# Substitutions in a nanobody against a MarR family regulator

The target is a DNA-binding MarR family transcriptional regulator from Nocardioides.

Target sequence: MNSGNPAPDGLPEDSAVHEGAAGARVDDLDQRLAAAVERMGHVTRTMLLRQAYAEGVSPLQHQLLLRVRALDGRARGSDLATELDVSQATASEALSALRRKELVEKVQDPADRRNVVYSLTASGEELSERLTQWDGPLTARLGEVPEADKATTLRVLLGLVADLHGEGVVSVARTCLTCVFFADGSAGTGLPYRCDLLQVDFDDAHLRVDCAEHQPRSAAS

Starting nanobody, numbered sequentially along its chain: QVQLVESGGGLVQTGGSLRLSCAASGRIFSRNAMGWFRQAPGKEREFVSSIFSSDGVTFYANSVKGRFTISRDNAKNTVYLQMNSLKAEDTAVYYCAANRPSPKAKNALELYGYWGQGTQVTVSS

This is the structural model for those sequences.
């Protein structure tokens, strides 16, 4: 509601909006949904930037710390660059800055000594834990949304990410929907999905956004 | 090093309840998936439940859904398994486990690389 000031009586809201310069965007639900998603991207970036600034790191450094935390000792520089859609040089420069701040360390990968991996220092652990709360204002609002609406929204958004990943628009999509272990259509449990790795059935609300055990399905299948 | 210590097993009557605890050391608790497996005599070790540290999502084997609840206490680095409405077929050694990701894992058992010693749960009729 606009500050309690309703539209004047003699002027229909629809006729004024209908004849506006933005008519094409108003007339197409798909275009309005795409615009809403774009606006949410701006909102999330703003929240991330504010916390990064408050903690004295760049937005890229913020994201790198969270990725190194999530990968838990398996964070290769090339994988980090790919996941964040930045060049190797850009990722390397940001990781060097994080090392100078004593937030990450570079060690030889014990599983493959030809590679190096990044892990968090004790200070990096403390900072990254605080950084996980960057989306607090958004999750507070989501707490007020009906569960059915959230589950449907999650399924739709992850479906779009999976499709765009299949078309090569994004480099990484580690959701259940792109995983080799994911099956649609459970057998006799009343739940629509199955994870064959865990051998469990589940629903929209339990779809994973970024699964550490994700193995990609072949694009040709 | 990761250390996993189960407790809370014991003898309980059918229909009863029991709470298992698994204390985990180090930062593994905060970043790994943790879960419970069980093994009855003469049977294969089977998945019971899991909880993921990154997003808190929980999963349950079909045989325990609605009766068992997995939860975590970050202050104590501990995962719990609340087992209600126990049945004779729940009798087993229960193992706490933490995942160690493997790119070639094909089932839940292969996904978990850190294991506790096990705690016996016996359900008598």

Every structure and every effect on binding described here comes from computation, not from experiment.

## Trial 1: P103→L and L111→F

In the binder's CDR3, P103 makes a backbone hydrogen bond to target Q215, and L111 rests against target L197 and E213. Are P103→L and L111→F predicted to weaken or strengthen the binder's grip?

Neither: the predicted grip is essentially unchanged, and the starting design remains the incumbent. F111 keeps both contacts and adds target L198, but L103 has no steady partner, and binder D55 stops packing against target R208. The gain and losses may cancel.

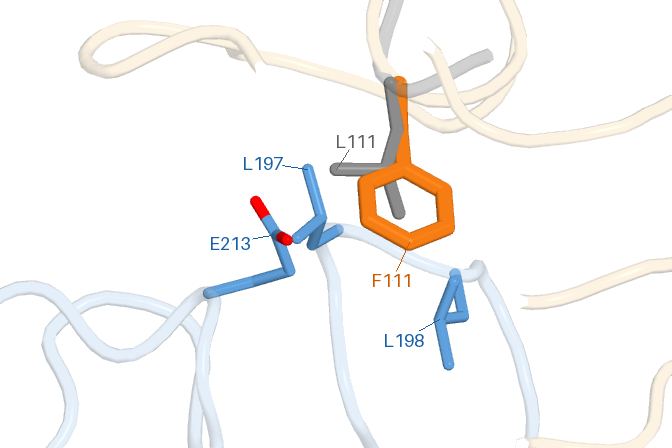
L111→F is shown beside target L197, L198 and E213, with the old side chain gray, the new one orange and target residues blue. Here and below, any dashes link polar atoms that lie close in one sampled model; the description keeps to bonds found in a majority of the models.

## Trial 2: F59→L and P101→I

Binder F59, in CDR2, lies against target L198, V200 and F202, while P101 in CDR3 grazes target R74 and E213. Could F59→L with P101→I cost the binder some grip?

Yes, the predicted grip loosens, and the variant cannot be placed with confidence. Leucine may cover the hydrophobic patch less fully than a flat ring, although losing proline's rigidity could also matter.

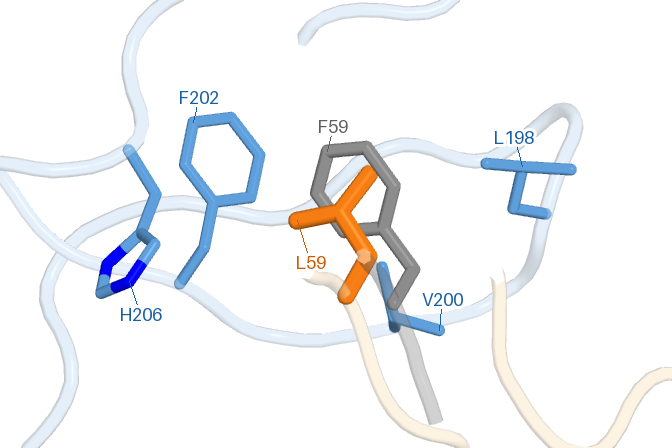
F59→L is shown with target L198, V200, F202 and H206.

## Trial 3: F59→I and L111→I

Isoleucine replaces both binder F59, which covers target L198, V200 and F202, and binder L111, which meets target L197 and E213. Is this variant predicted to bind worse than the incumbent?

Yes, far worse, and no reliable binding geometry emerges. Both sites stay hydrophobic, so shape is the likelier problem: isoleucine branches next to the backbone and may fit either site poorly.

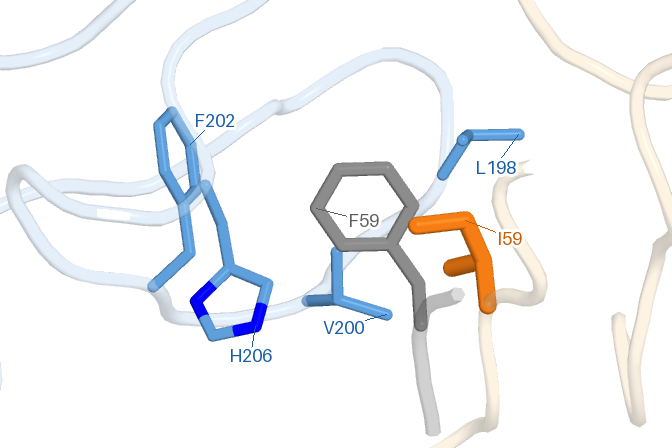
F59→I is shown with target L198, V200, F202 and H206.

## Trial 4: F59→S and N107→Y

F59→S takes the binder's ring away from target L198, V200 and F202, and N107→Y enlarges a CDR3 residue that only brushes target L197. Is this variant expected to bind worse?

Yes, much worse, with no trustworthy placement. A small, polar serine probably leaves the hydrophobic patch uncovered, though the tyrosine's contribution cannot be separated.

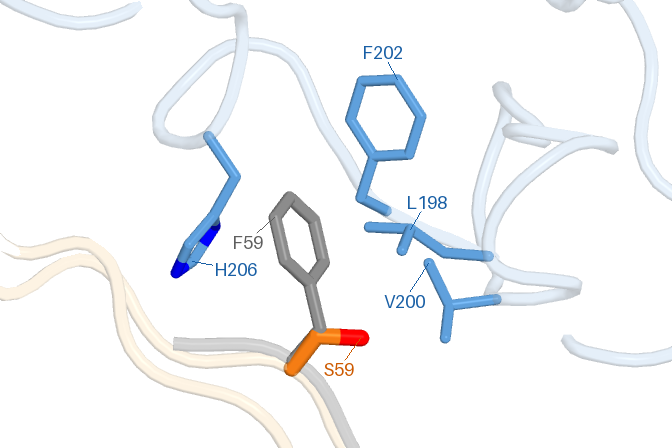
F59→S is overlaid on the incumbent's pose, beside target L198, V200, F202 and H206.

## Trial 5: F52→Y and L111→M

Binder F52, in CDR2, sits against target L198 and R208, and binder L111 against target L197 and E213. Are F52→Y and L111→M likely to make the binder stickier?

Yes, it is predicted to be far stickier, and both substitutions carry forward in a new incumbent. Y52 packs against target R208 and E213 and hydrogen bonds to E213. M111 keeps leucine's partners, and binder framework residue F47 gains contact with target L198. The added hydroxyl plausibly suits these charged neighbours, while flexible methionine may settle more comfortably than leucine. Either or both could supply the gain.

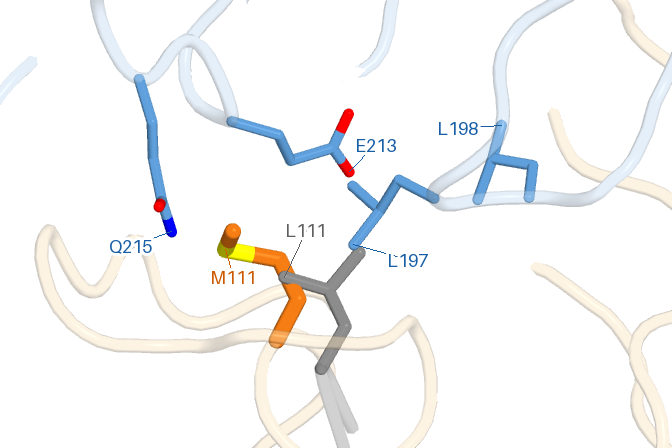
L111→M is shown with target L197, L198, E213 and Q215.

## Trial 6: I28→E and P101→D

Binder I28, in CDR1, has no steady target contact, while P101 now rests on target R74 and A212. Are I28→E and P101→D predicted to weaken or strengthen the grip?

They weaken the predicted grip greatly. E28 only skims target D72, and D101 loses A212 and scarcely reaches R74. One acid thus approaches a like charge, and the other gives up proline's packing without gaining a salt bridge. Both may contribute.

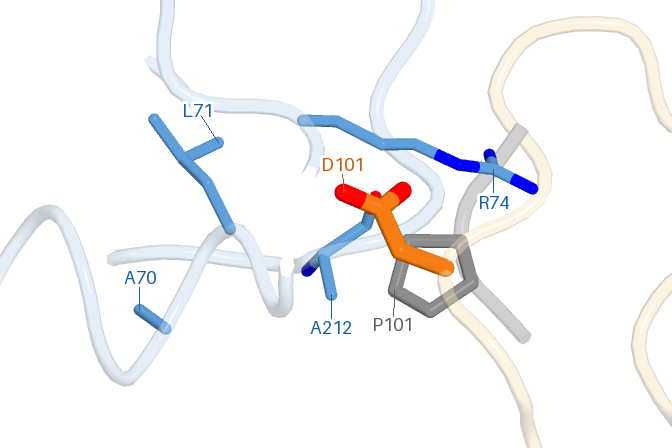
P101→D is shown with target A70, L71, R74 and A212.

## Trial 7: P101→D and N107→L

Binder P101 packs against target R74 and A212, and binder N107 lightly touches target L197. Could P101→D with N107→L cost the binder some grip?

Yes, the modelled grip loosens sharply, and the binding geometry becomes uncertain. Two large losses now share P101→D, which suggests that proline's packing or its restraint of the loop matters, although neither trial tests it alone.

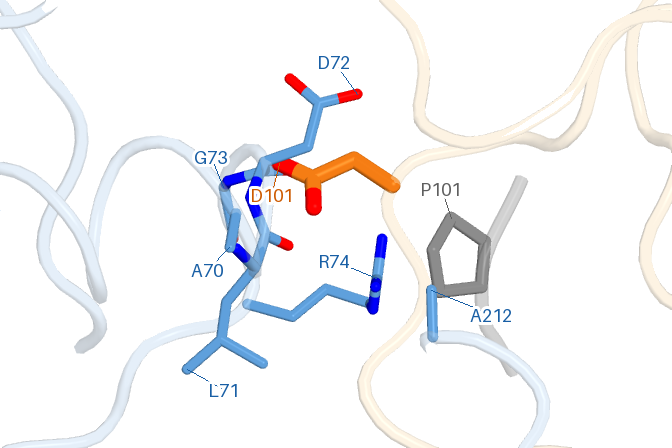
P101→D is overlaid on the incumbent's pose, near target D72, R74 and A212.

## Trial 8: Y52→F and S54→R

Binder Y52 contacts target R208 and hydrogen bonds to target E213, while its CDR2 neighbour S54 just reaches R208. Is the variant with Y52→F and S54→R predicted to bind worse than the incumbent?

Yes, far worse, with no dependable complex to inspect. Phenylalanine lacks the hydrogen-bonding hydroxyl, but the starting design docks with F52, so arginine's bulky guanidinium group near target R208 may share responsibility.

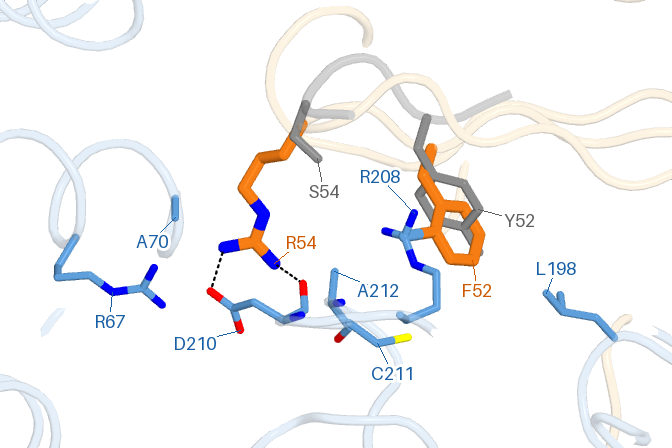
Y52→F and S54→R are shown near target L198, R208 and D210.

## Trial 9: Y52→N and A108→G

Binder Y52 lies against target R208 and E213. In CDR3, A108 touches target L198 and forms a backbone-to-backbone hydrogen bond with target L197. Is the variant with Y52→N and A108→G expected to bind worse?

Yes, much worse, and its position on the target is unresolved. Both substitutions remove packing surface, and glycine may also loosen the backbone that pairs with the target.

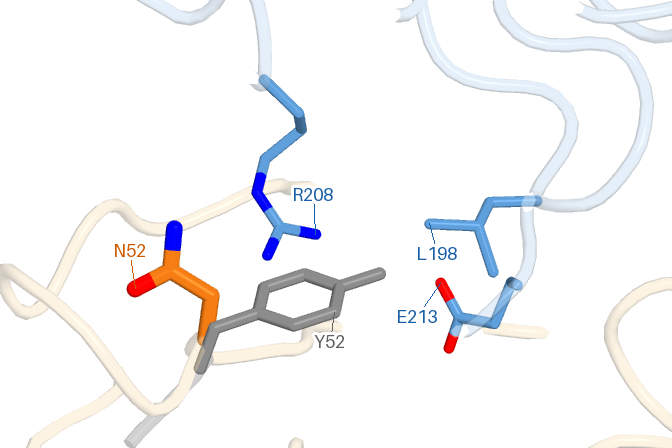
Y52→N is overlaid on the incumbent's pose, beside target L198, R208 and E213.

## Trial 10: N107→S and M111→K

Binder N107 grazes target L197, and binder M111 presses against target L197 and E213. Are N107→S and M111→K likely to make the binder stickier?

No, it is predicted to be less sticky. S107 and K111 keep the same partners, and lysine forms no salt bridge with E213. Binder Y112 gains a hydrogen bond to target E213, but binder N99 loses its own, and the backbone bond between binder A108 and target L197 disappears. A charge at position 111 may disturb the surrounding hydrogen bonds.

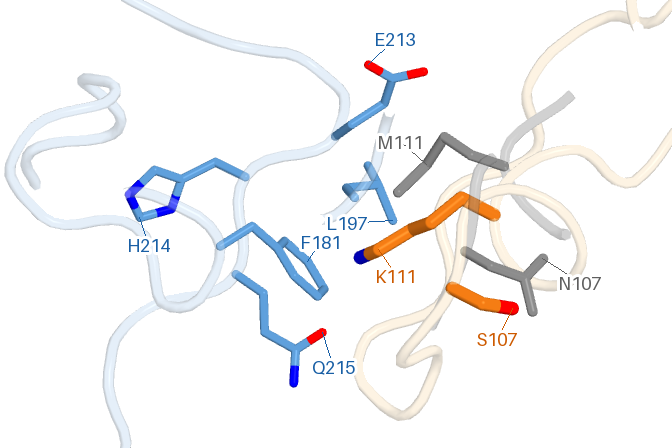
M111→K and N107→S are shown near target F181, L197 and E213.

## Trial 11: R31→K and M111→A

Binder R31, in CDR1, leans on target R69 and forms salt bridges with target D72 and E125. Binder M111 meets target L197 and E213. Are R31→K and M111→A predicted to weaken or strengthen the grip?

They weaken it severely in the prediction, which gives no reliable placement. Lysine keeps the charge but may not span two acids as arginine does, and alanine is probably too short to replace methionine's packing.

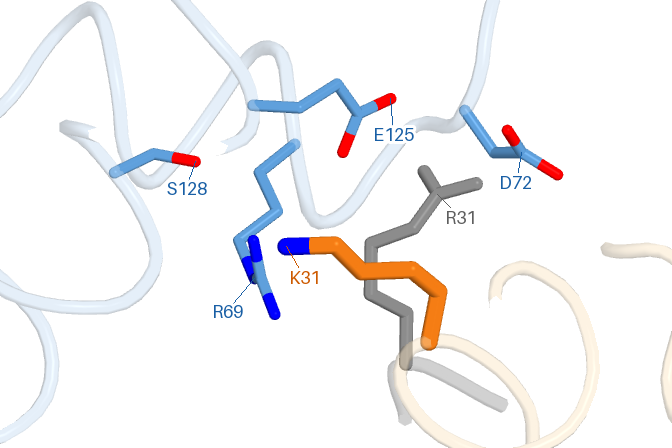
R31→K is overlaid on the incumbent's pose, beside target R69, D72, E125 and S128.

## Trial 12: S54→K and Y112→F

Binder S54 makes only glancing contact with target R208, as does CDR3 residue Y112 with target E213. Could S54→K and Y112→F cost the binder some grip?

No, the predicted grip stays about as before, and the incumbent is retained. Neither K54 nor F112 has a steady target contact, so the marginal contacts they replace probably contribute little. A positive charge at position 54 appears tolerable here.

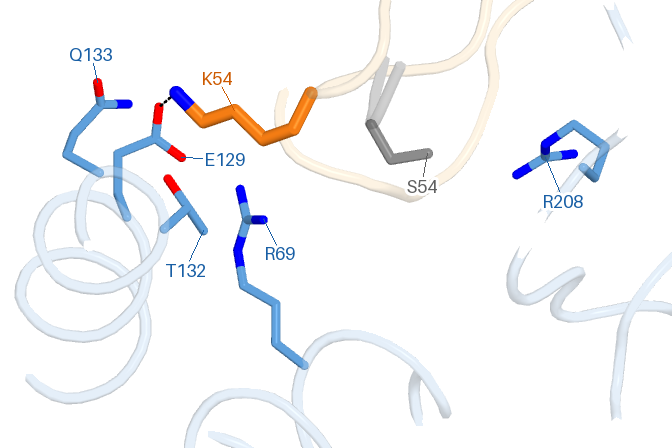
S54→K is shown near target R69, E129 and R208.

## Trial 13: P103→S and Y112→F

Binder P103 hydrogen bonds through its backbone to target Q215, and binder Y112 brushes target E213. Is the variant with P103→S and Y112→F worse at binding than the incumbent?

No, it is predicted to be better, and it becomes the incumbent, adding both substitutions to Y52 and M111. S103 keeps the backbone bond to Q215, and F112 has no steady partner. These contacts do not explain the gain, which might reflect a subtle change in CDR3 shape.

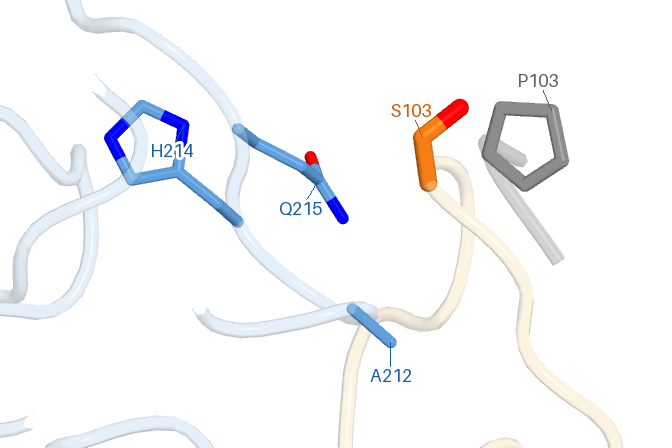
P103→S is shown with target A212, H214 and Q215.

## Trial 14: R31→Y and M111→Y

Binder R31 bridges target D72 and E125 while lying against the like-charged target R69. Binder M111 now contacts target L198 and E213. Is the variant with R31→Y and M111→Y expected to bind worse?

Yes, far worse. Y31 touches the same three residues and hydrogen bonds to E125, but both salt bridges are gone. Y111 meets target L197 and E213, and binder K65 loses its packing against target L191. Losing the salt bridges may outweigh any relief from repulsion, and a polar hydroxyl may suit position 111 poorly.

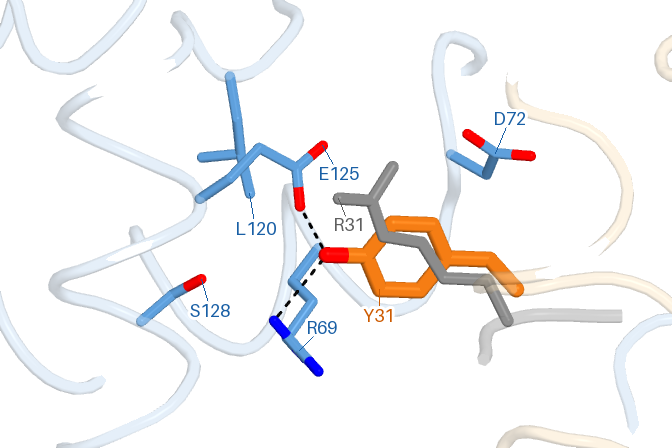
R31→Y is shown near target R69, D72 and E125.

## Trial 15: K104→N and M111→H

In the binder's CDR3, K104 skims target Q215, and M111 rests on target L198 and E213. Are K104→N and M111→H likely to make the binder stickier?

No, it is predicted to be far less sticky. N104 still hardly touches Q215, H111 trades target L198 for L197 while keeping E213, and binder S54 loses a hydrogen bond that it makes to target R208 in the incumbent. Polar histidine may be a poor substitute for methionine, though removing the charge of K104 could also count.

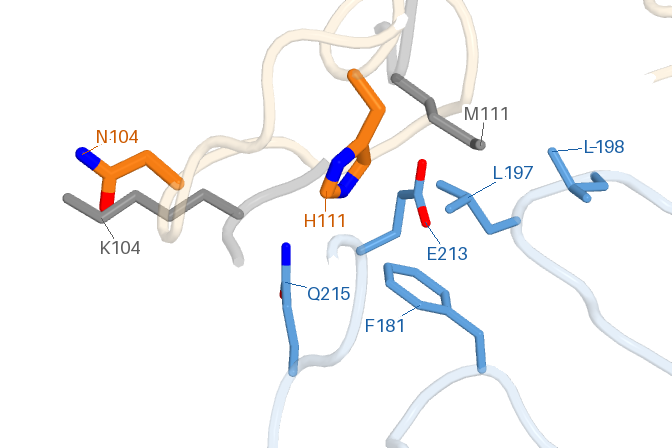
M111→H and K104→N are shown near target L197, L198, E213 and Q215.

## Trial 16: Y52→L and F59→H

In this incumbent, binder Y52 packs only against target R208, and binder F59 against target L198, V200, F202 and R208. Are Y52→L and F59→H predicted to weaken or strengthen the grip?

They greatly weaken the predicted grip, leaving no convincing bound arrangement. Leucine offers R208 no aromatic face, and histidine is probably too polar for the hydrophobic patch.

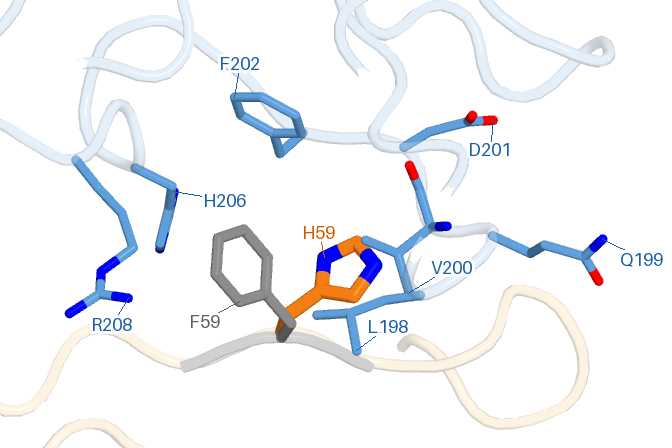
F59→H is overlaid on the incumbent's pose, near target L198, V200, F202 and R208.

## Trial 17: Y52→H and F59→G

Y52→H shrinks the binder's ring beside target R208, and F59→G removes the one against target L198, V200, F202 and R208. Could these substitutions cost the binder some grip?

Yes, the computed grip loosens greatly, and the binder shifts. H52 packs against and hydrogen bonds to R208, but G59 merely grazes target Q199 and V200. Binder F47 moves from target L198 and V200 to Q199, and binder R31 loses its salt bridge to target D72. New contacts from binder S50 to the backbone of target L198, and from binder D55 to target H206, do not compensate. This is consistent with F59 anchoring the binder's orientation.

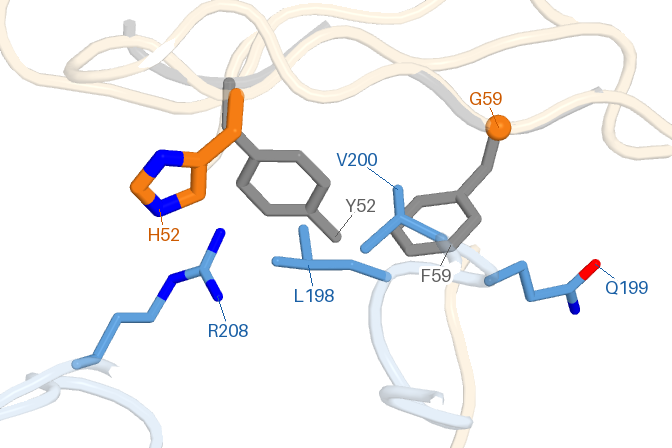
F59→G and Y52→H are shown with target L198, Q199, V200 and R208, with the old binder overlaid on the new pose.

## The final design and what this target wants

The best design comes from trial 13 and carries F52→Y, P103→S, L111→M and Y112→F. It is predicted to bind far better than the starting design, and its interface is modelled with confidence.

Final sequence: QVQLVESGGGLVQTGGSLRLSCAASGRIFSRNAMGWFRQAPGKEREFVSSIYSSDGVTFYANSVKGRFTISRDNAKNTVYLQMNSLKAEDTAVYYCAANRPSSKAKNALEMFGYWGQGTQVTVSS

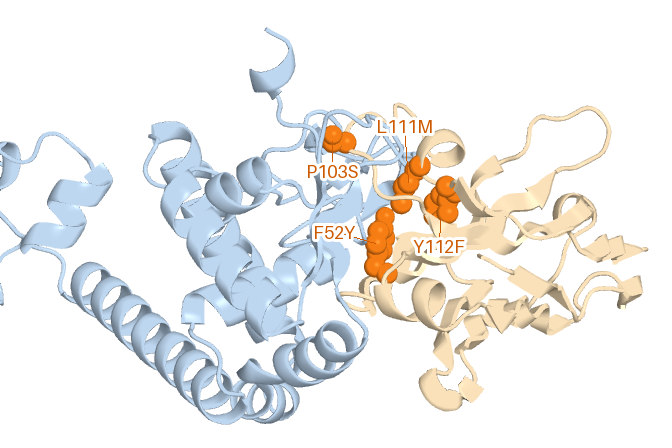
The final complex is shown with the target pale blue, the binder pale orange and the side chains that differ from the start as orange spheres.

The predictions favor a hydrophobic core, with binder F59 covering target L198, V200 and F202, helped by binder F47 and A108. They favor tyrosine at binder position 52, against target R208, although its hydrogen bond to target E213 is absent from the final model. At position 111 they favor a long, nonpolar side chain against target L198 and E213: methionine appears in the best design, and leucine and phenylalanine seem tolerated.

Around that core, the favored design keeps R31 to pair with target D72 and E125, and P101 against target A212. Binder R27 and D55 add salt bridges to target D72 and R208, respectively. Framework residues N62 and K65 hydrogen bond to target D201, and CDR3 does so to target L197, E213 and Q215, largely through its backbone. Binder positions 103 and 112 leave room for change.

Because every trial pairs two substitutions, individual effects remain inferences. With that caution, the predictions argue against replacing F59 with smaller or more polar residues, giving up Y52 or R31, placing an acid at position 101, or making position 111 tiny, beta-branched, polar or charged.